Editing a minibinder against ribosomal protein eS6

The target was the small ribosomal subunit protein eS6 from Haloplanus.

Target sequence: MADFKVVVSDPDTGRTEQFEVDGQDANRFLGRELGAEVDGGAVGLDGTTLELTGGSDDAGRPLRADVAGPSLKEVLLEGGVGFDPSRDGERKRVTVRGREISEAVAQINAKVVDGDAGFGADEADDEADADDE

Starting binder sequence: DRLFRLMLYRFAKREVDRRFESDVELEGITVDIFDLKKTIVAFMTIEATDDGIDYYVNLEITYDKKKKEFELIEMKVFKDKGLGDDN

Predicted structure:
Amino acid sequence: MADFKVVVSDPDTGRTEQFEVDGQDANRFLGRELGAEVDGGAVGLDGTTLELTGGSDDAGRPLRADVAGPSLKEVLLEGGVGFDPSRDGERKRVTVRGREISEAVAQINAKVVDGDAGFGADEADDEADADDE
Amino acid sequence: DRLFRLMLYRFAKREVDRRFESDVELEGITVDIFDLKKTIVAFMTIEATDDGIDYYVNLEITYDKKKKEFELIEMKVFKDKGLGDDN
């Protein structure tokens, strides 16, 4: 039985919320791939559309959109984004999981691409930050 | 932004070293970044090596654009045993 932590970021409010998804709601993610859109009703955000952007499996291995299927694969990654600059251009062998969501996945990262998620609809919009000027 | 990514790496490295209480080698980094109105949220997945043992480390990090400060939201550490693969 699939059980996911789905982390949804809402670009309009700048907020992120976590959802624990299991049972029938989790089944809505199985077989979907990174880059796909999923109805936000799967996490209780009716009226929204989410884009799956990333995730990790139950042993902490990252999902990659450029690797097909749900299975593990060793890939060569070059240094770069968030990588030690002294290793720029260096390749490292890394085990990753393919882009297809399966029961092996533990966390799914998503963002709201359509609709109003209602995150912080009741929160103070911004602190007035007068000392920023 | 290349500078932001370098700063993110340094923050993550510091936090991982603190967690392991040693100078940990970070390998194979994958980052999923959400550039939001007031914050940047980064989900990092890292293959880390300490004393010859491989780990997978998952980080959730936020960056406050106004204060220009990083915050570690969550760190999960998994020892890489090779067991439990779906192969």

All structures were computed, and each outcome came from comparing predicted interfaces rather than from measurement.

Round 1. The edit was I29V, in the binder's first strand, where the isoleucine lay against target F83. The short version for I29V: likely no change in predicted binding, so the starting design remained the parent. The valine only grazed target L77 and V81, and the binder's R2 and L6 lost their contacts with target D88 and P85. None of the lost contacts seemed to contribute much.

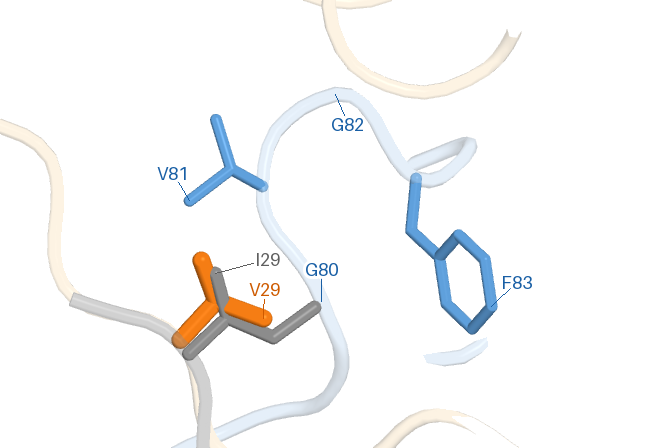
I29V near target V81 and F83, with the old side chain in gray, the new one in orange and target residues in blue. Only one of the repeated predictions is pictured each time, with dashes for its possible hydrogen bonds; the text counts only contacts that most of the models share.

Round 2. E27H, in the same strand, replaced a glutamate that formed a salt bridge with target K92. With E27H, the binder was predicted to hold the target about as firmly, and the parent stayed. The histidine rested against K92 without the charge pairing. Binder D32 gained a hydrogen bond to target N109, while binder R2, L6 and T39 lost contacts. The salt bridge appeared replaceable, as exposed ones often are.

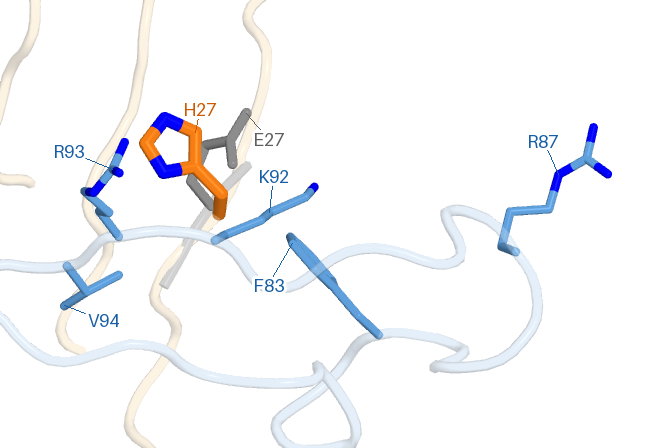
E27H with target F83, R87, K92 and V94.

Round 3. R2Y, at the start of the binder's first helix, removed an arginine paired with target D88. The R2Y variant roughly kept its predicted affinity and was not carried forward. The tyrosine leaned on target P85 instead. The D88 salt bridge had already vanished in both earlier rounds without evident cost, so it was probably incidental.

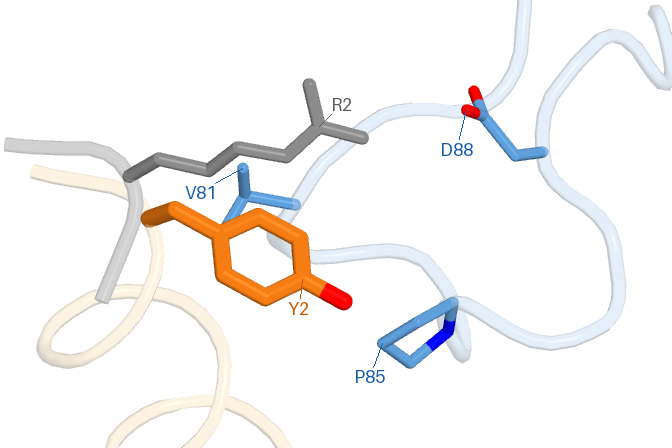
R2Y with target V81, P85 and D88.

Round 4. L6F changed a leucine one turn along that helix, which touched target P85. Compared with the parent, L6F produced about equivalent predicted binding and was set aside. The phenylalanine found no lasting contact with the target, which suggested that this position added little to the interface.

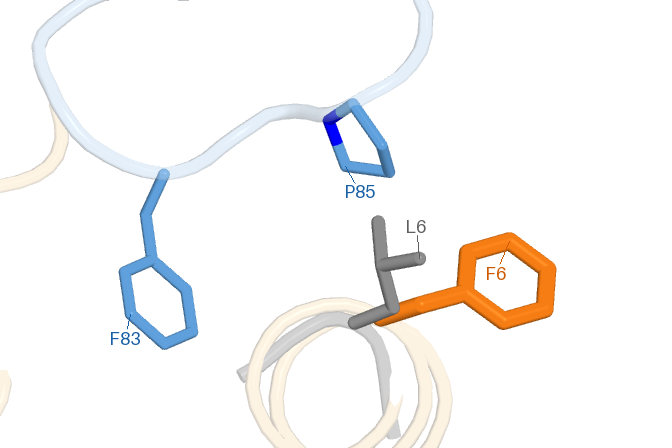
L6F with target F83 and P85.

Round 5. D32H replaced a first-strand aspartate that was hydrogen-bonded to target T53. Carrying D32H, the binder formed a weaker predicted interaction than the parent did, and the edit was dropped. The complex could not be modelled with confidence, leaving no new contacts to read. A short carboxylate is well suited to accepting a bond from a threonine hydroxyl, and the bulkier ring may have been unable to reproduce that geometry.

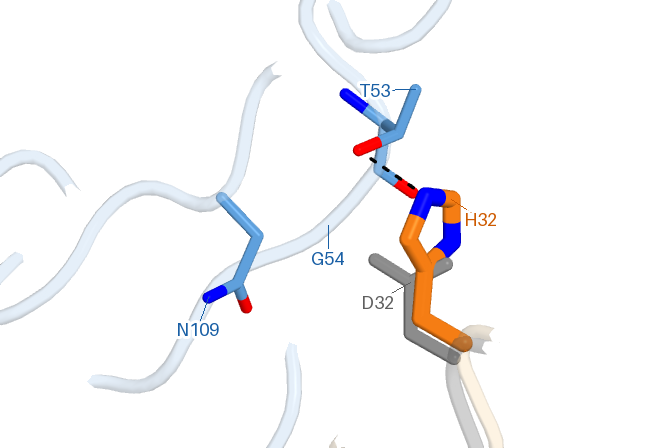
D32H with target T53, G54 and N109.

Round 6. R5Y and F43L were made together. The binder's helical R5 only brushed target G82, while F43, in the second strand, lay across target V7 and N109. Once both edits were in place, the binder was predicted to bind more loosely, and neither was kept. No reliable placement emerged. Losing a flat ring from the surface of the target's strands was a plausible cause, but the effects of the two edits could not be separated.

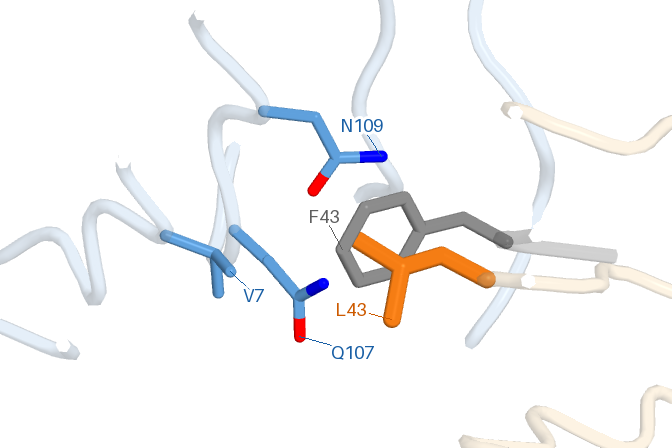
F43L with target V7, Q107 and N109.

Round 7. F78V, in the binder's fourth strand, replaced a ring that covered the target loop D58, A59 and G60. The short version for F78V: likely worse binding by prediction, so the parent stood. The binder's position on the target became uncertain. Alanine and glycine leave much of a loop's backbone exposed for a ring to lie on, and valine was probably too short to cover it.

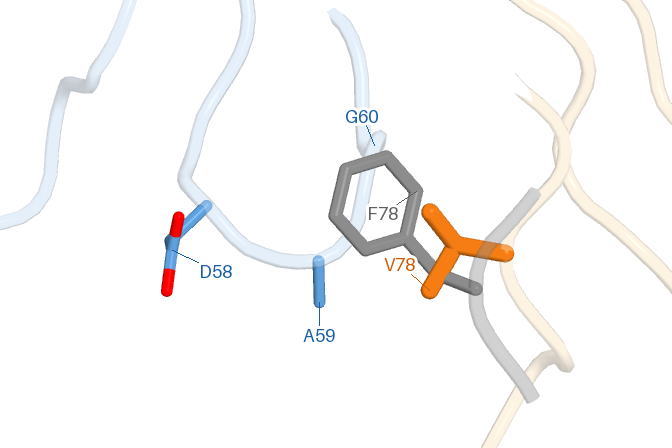
F78V with target D58, A59 and G60.

Round 8. K66A removed a binder loop lysine that had only a glancing contact with D132 in the target's acidic tail. With K66A, the binder held the target about as firmly in the prediction, and the parent was unchanged. The alanine made no persistent contact, and binder R2 again lost its salt bridge. The tail did not seem to offer this position a useful anchor.

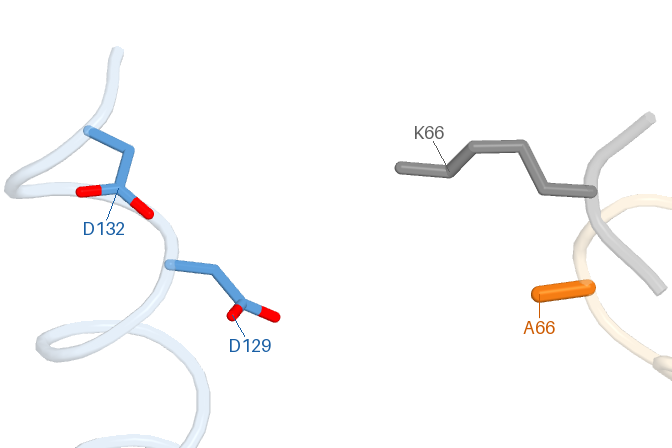
K66A with target D129 and D132.

Round 9. Y56N, in the binder's third strand, replaced a tyrosine resting on target G60 and R61. The Y56N variant gained predicted affinity and became the parent. The asparagine stayed against G60 and added a hydrogen bond to the backbone of target A59, while the contacts of binder R2 and L6 dropped away. A compact amide able to bond with the exposed backbone apparently suited this side of the loop better than a large ring.

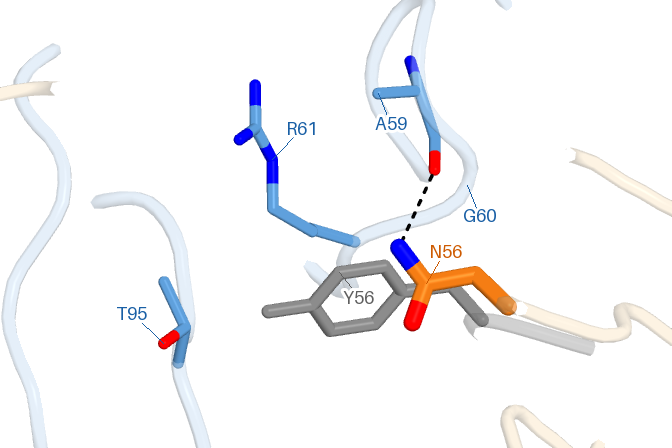
Y56N with target A59, G60 and R61.

Round 10. T30R and N56T were combined. Binder T30, in the first strand, lightly touched target P62 and L77, and binder N56 held the new bond to the A59 backbone. Compared with the parent, the pair produced far looser predicted binding and was discarded. There was no dependable model of the complex. Threonine may have been too short to reach A59, or arginine too large and charged for the space beside P62, and either or both could have been responsible.

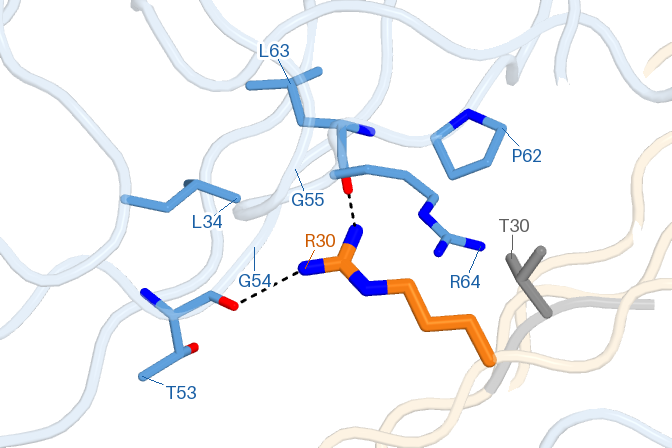
T30R with target G55, P62, L63 and R64.

Round 11. E74P replaced a fourth-strand glutamate that formed a salt bridge with target K5. Carrying E74P, the binder made a weaker predicted interaction, and the parent was retained. The proline had no sustained contact with the target, and a new contact between binder Y9 and target D84 did not compensate. Proline both removes the charge and lacks the backbone NH used in strand pairing, so the loss could have reflected the salt bridge, the binder's fold or both.

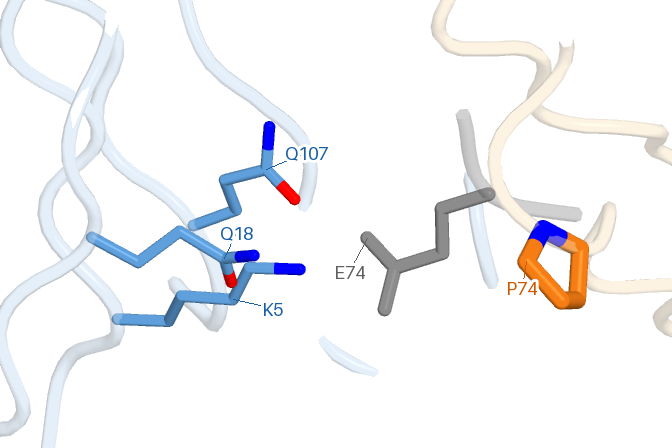
E74P with target K5, Q18 and Q107.

Round 12. F34H and G84Q were made together. Binder F34, in the first strand, sat against target T53, while G84, in the binder's terminal loop, had no regular partner. Once these edits were introduced, the binder was predicted to bind far more tightly, and this variant became the parent. H34 hydrogen-bonded to target S9 and T53 and also lay against K111. The backbones of binder Q84 and G82 bonded to target R61, binder L83 met target L72, and binder T30 bonded to target R64, although binder E47 lost a bond to the target's T95 backbone. Histidine plausibly suited the hydroxyl-bearing patch by keeping a ring while adding polar atoms. Replacing glycine may also have steadied the loop, since Q84 bonded through its backbone. Neither edit was tried alone, so the gain belonged to the pair.

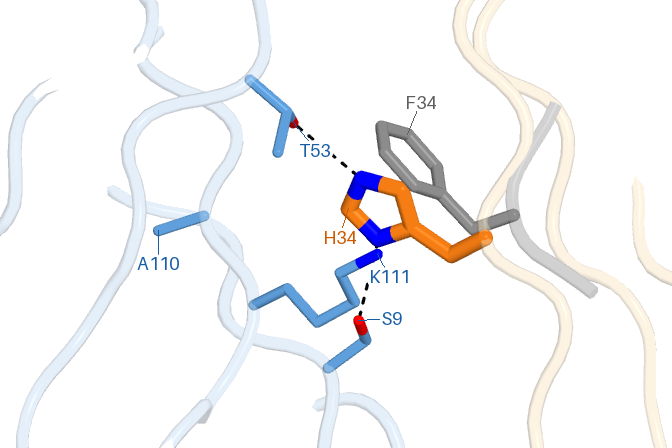
F34H with target S9, T53 and K111.

Round 13. E47F replaced a second-strand glutamate that lay against target V94. The short version for E47F: likely better binding by prediction, and it was carried forward as the parent. The phenylalanine reached target P62 and L77 as well as V94, while binder T30 lost its contacts with P62 and R64. The ring's partners formed a nonpolar patch, which probably favored a hydrophobic side chain over a carboxylate that is costly to bury.

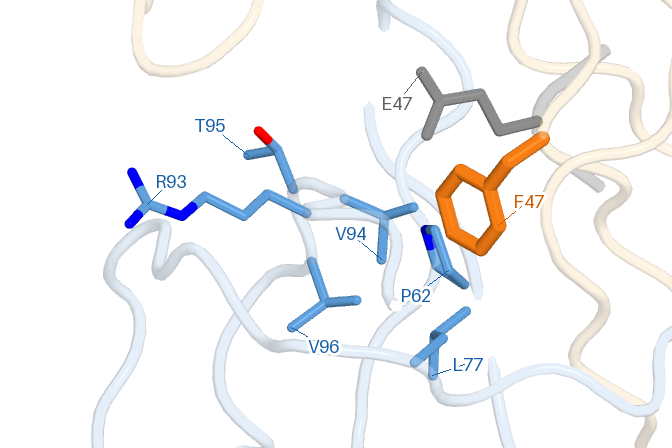
E47F with target P62, L77 and V94.

Round 14. L26T and F47L were combined. Binder L26, in the first strand, skimmed target V81, and F47 spanned target P62, L77 and V94. With both edits, the binder was expected to hold the target about as firmly, so the parent stayed. T26 faintly touched target R87, and L47 kept only V94, but binder I29 moved onto P62 and V94 and binder E27 onto L77. Binder N58 lost its bond to the target's G60 backbone, and binder D86 no longer sat near the like-charged target D58. Neighboring side chains seemed able to cover the patch, so an aromatic ring at 47 may not have been essential.

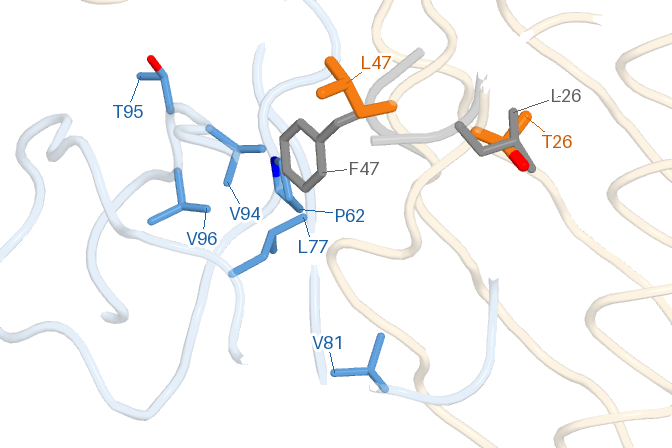
F47L and L26T with target P62, L77, V81 and V94.

Round 15. T45I changed a second-strand threonine that touched target P62. The T45I variant approximately kept its predicted affinity and was not adopted. Isoleucine made the same contact, and binder N58 lost its bond to the G60 backbone. Both side chains are beta-branched and suit a strand, and the extra nonpolar bulk apparently found little more to cover.

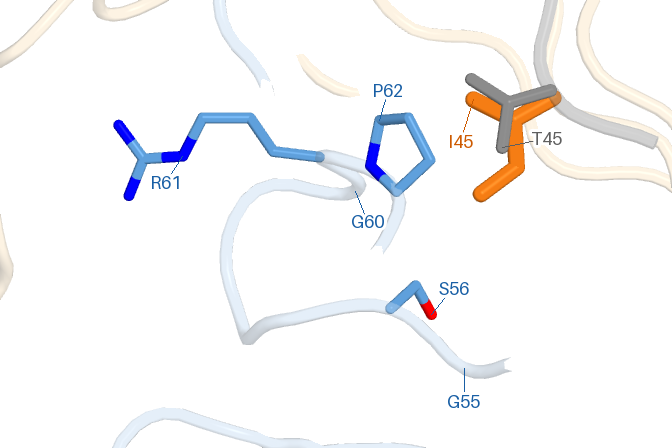
T45I with target G60, R61 and P62.

Round 16. F78Y added a hydroxyl to the fourth-strand ring lying over target D58, A59 and G60. Compared with the parent, F78Y produced about equivalent predicted binding, and phenylalanine was retained. The tyrosine covered the same residues. The binder's N58 bond to G60 was lost, as was the close approach of its D86 to target D58. Taken with the valine in round 7, this suggested that the loop needed a broad ring here and was indifferent to the hydroxyl.

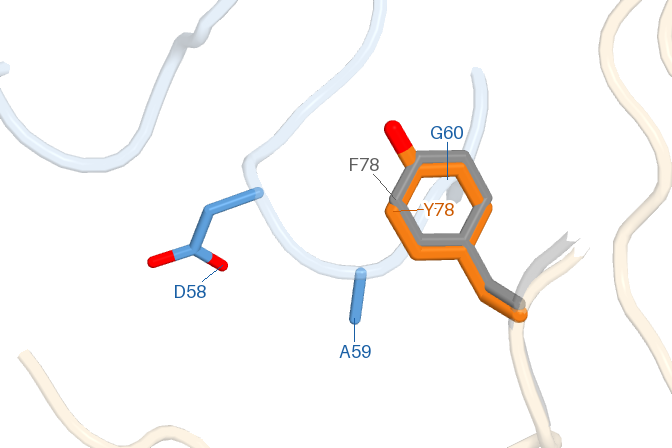
F78Y with target D58, A59 and G60.

Round 17. L6V shortened the helical leucine, which in this parent made only marginal contact with target F83. Once L6V was in place, the binder was predicted to bind much as before, and the parent stood. The valine touched target G82, and binder D54 lost a salt bridge with target K92. With both a larger and a smaller side chain tolerated, position 6 appeared peripheral.

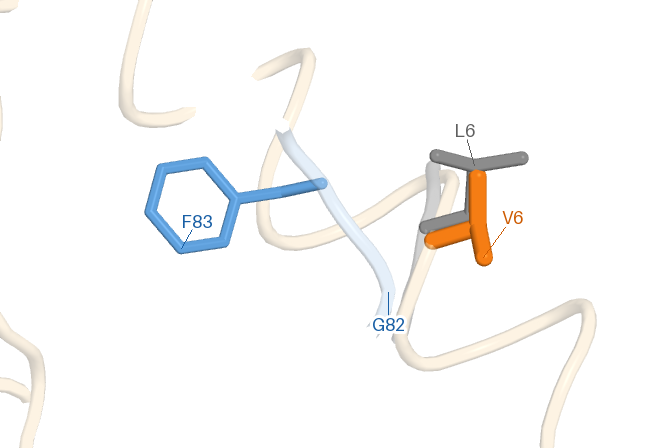
L6V with target G82 and F83.

The best design was the parent from round 13, carrying Y56N, F34H, G84Q and E47F. Its interface was modelled with confidence, and its predicted binding was far better than that of the starting design.

Final binder sequence: DRLFRLMLYRFAKREVDRRFESDVELEGITVDIHDLKKTIVAFMTIFATDDGIDYNVNLEITYDKKKKEFELIEMKVFKDKGLQDDN

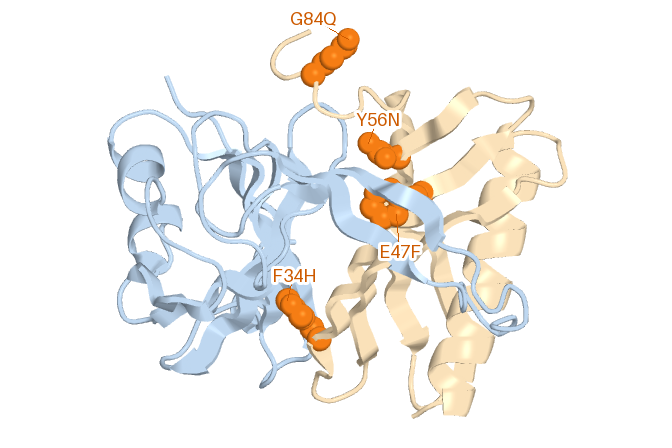
The whole final complex, with the target in pale blue, the binder in pale orange and the side chains that differ from the start as orange spheres.

Overall, the predictions favored a binder whose strands matched several distinct patches on this target. The target's D58 to G60 loop was best served by an aromatic ring at binder position 78 and a small amide at 56 that could bond to its backbone. The polar patch at target S9 and T53 suited aspartate at 32 and histidine at 34, though the histidine was only assessed together with Q84, whose loop met target R61 and L72. The nonpolar patch at target P62, L77 and V94 favored a hydrophobic residue at 47. Binder F43 over target V7 and N109, and binder E74 beside target K5, looked worth keeping, on less direct evidence.

The predictions argued against shrinking the ring at binder position 78, putting histidine at 32 or placing proline in the strand at 74. They also disfavored R5Y with F43L and, strongly, T30R with N56T. The substitutions tried at binder positions 2, 6, 27, 29, 45 and 66 made little predicted difference, so these appeared to be the more forgiving sites.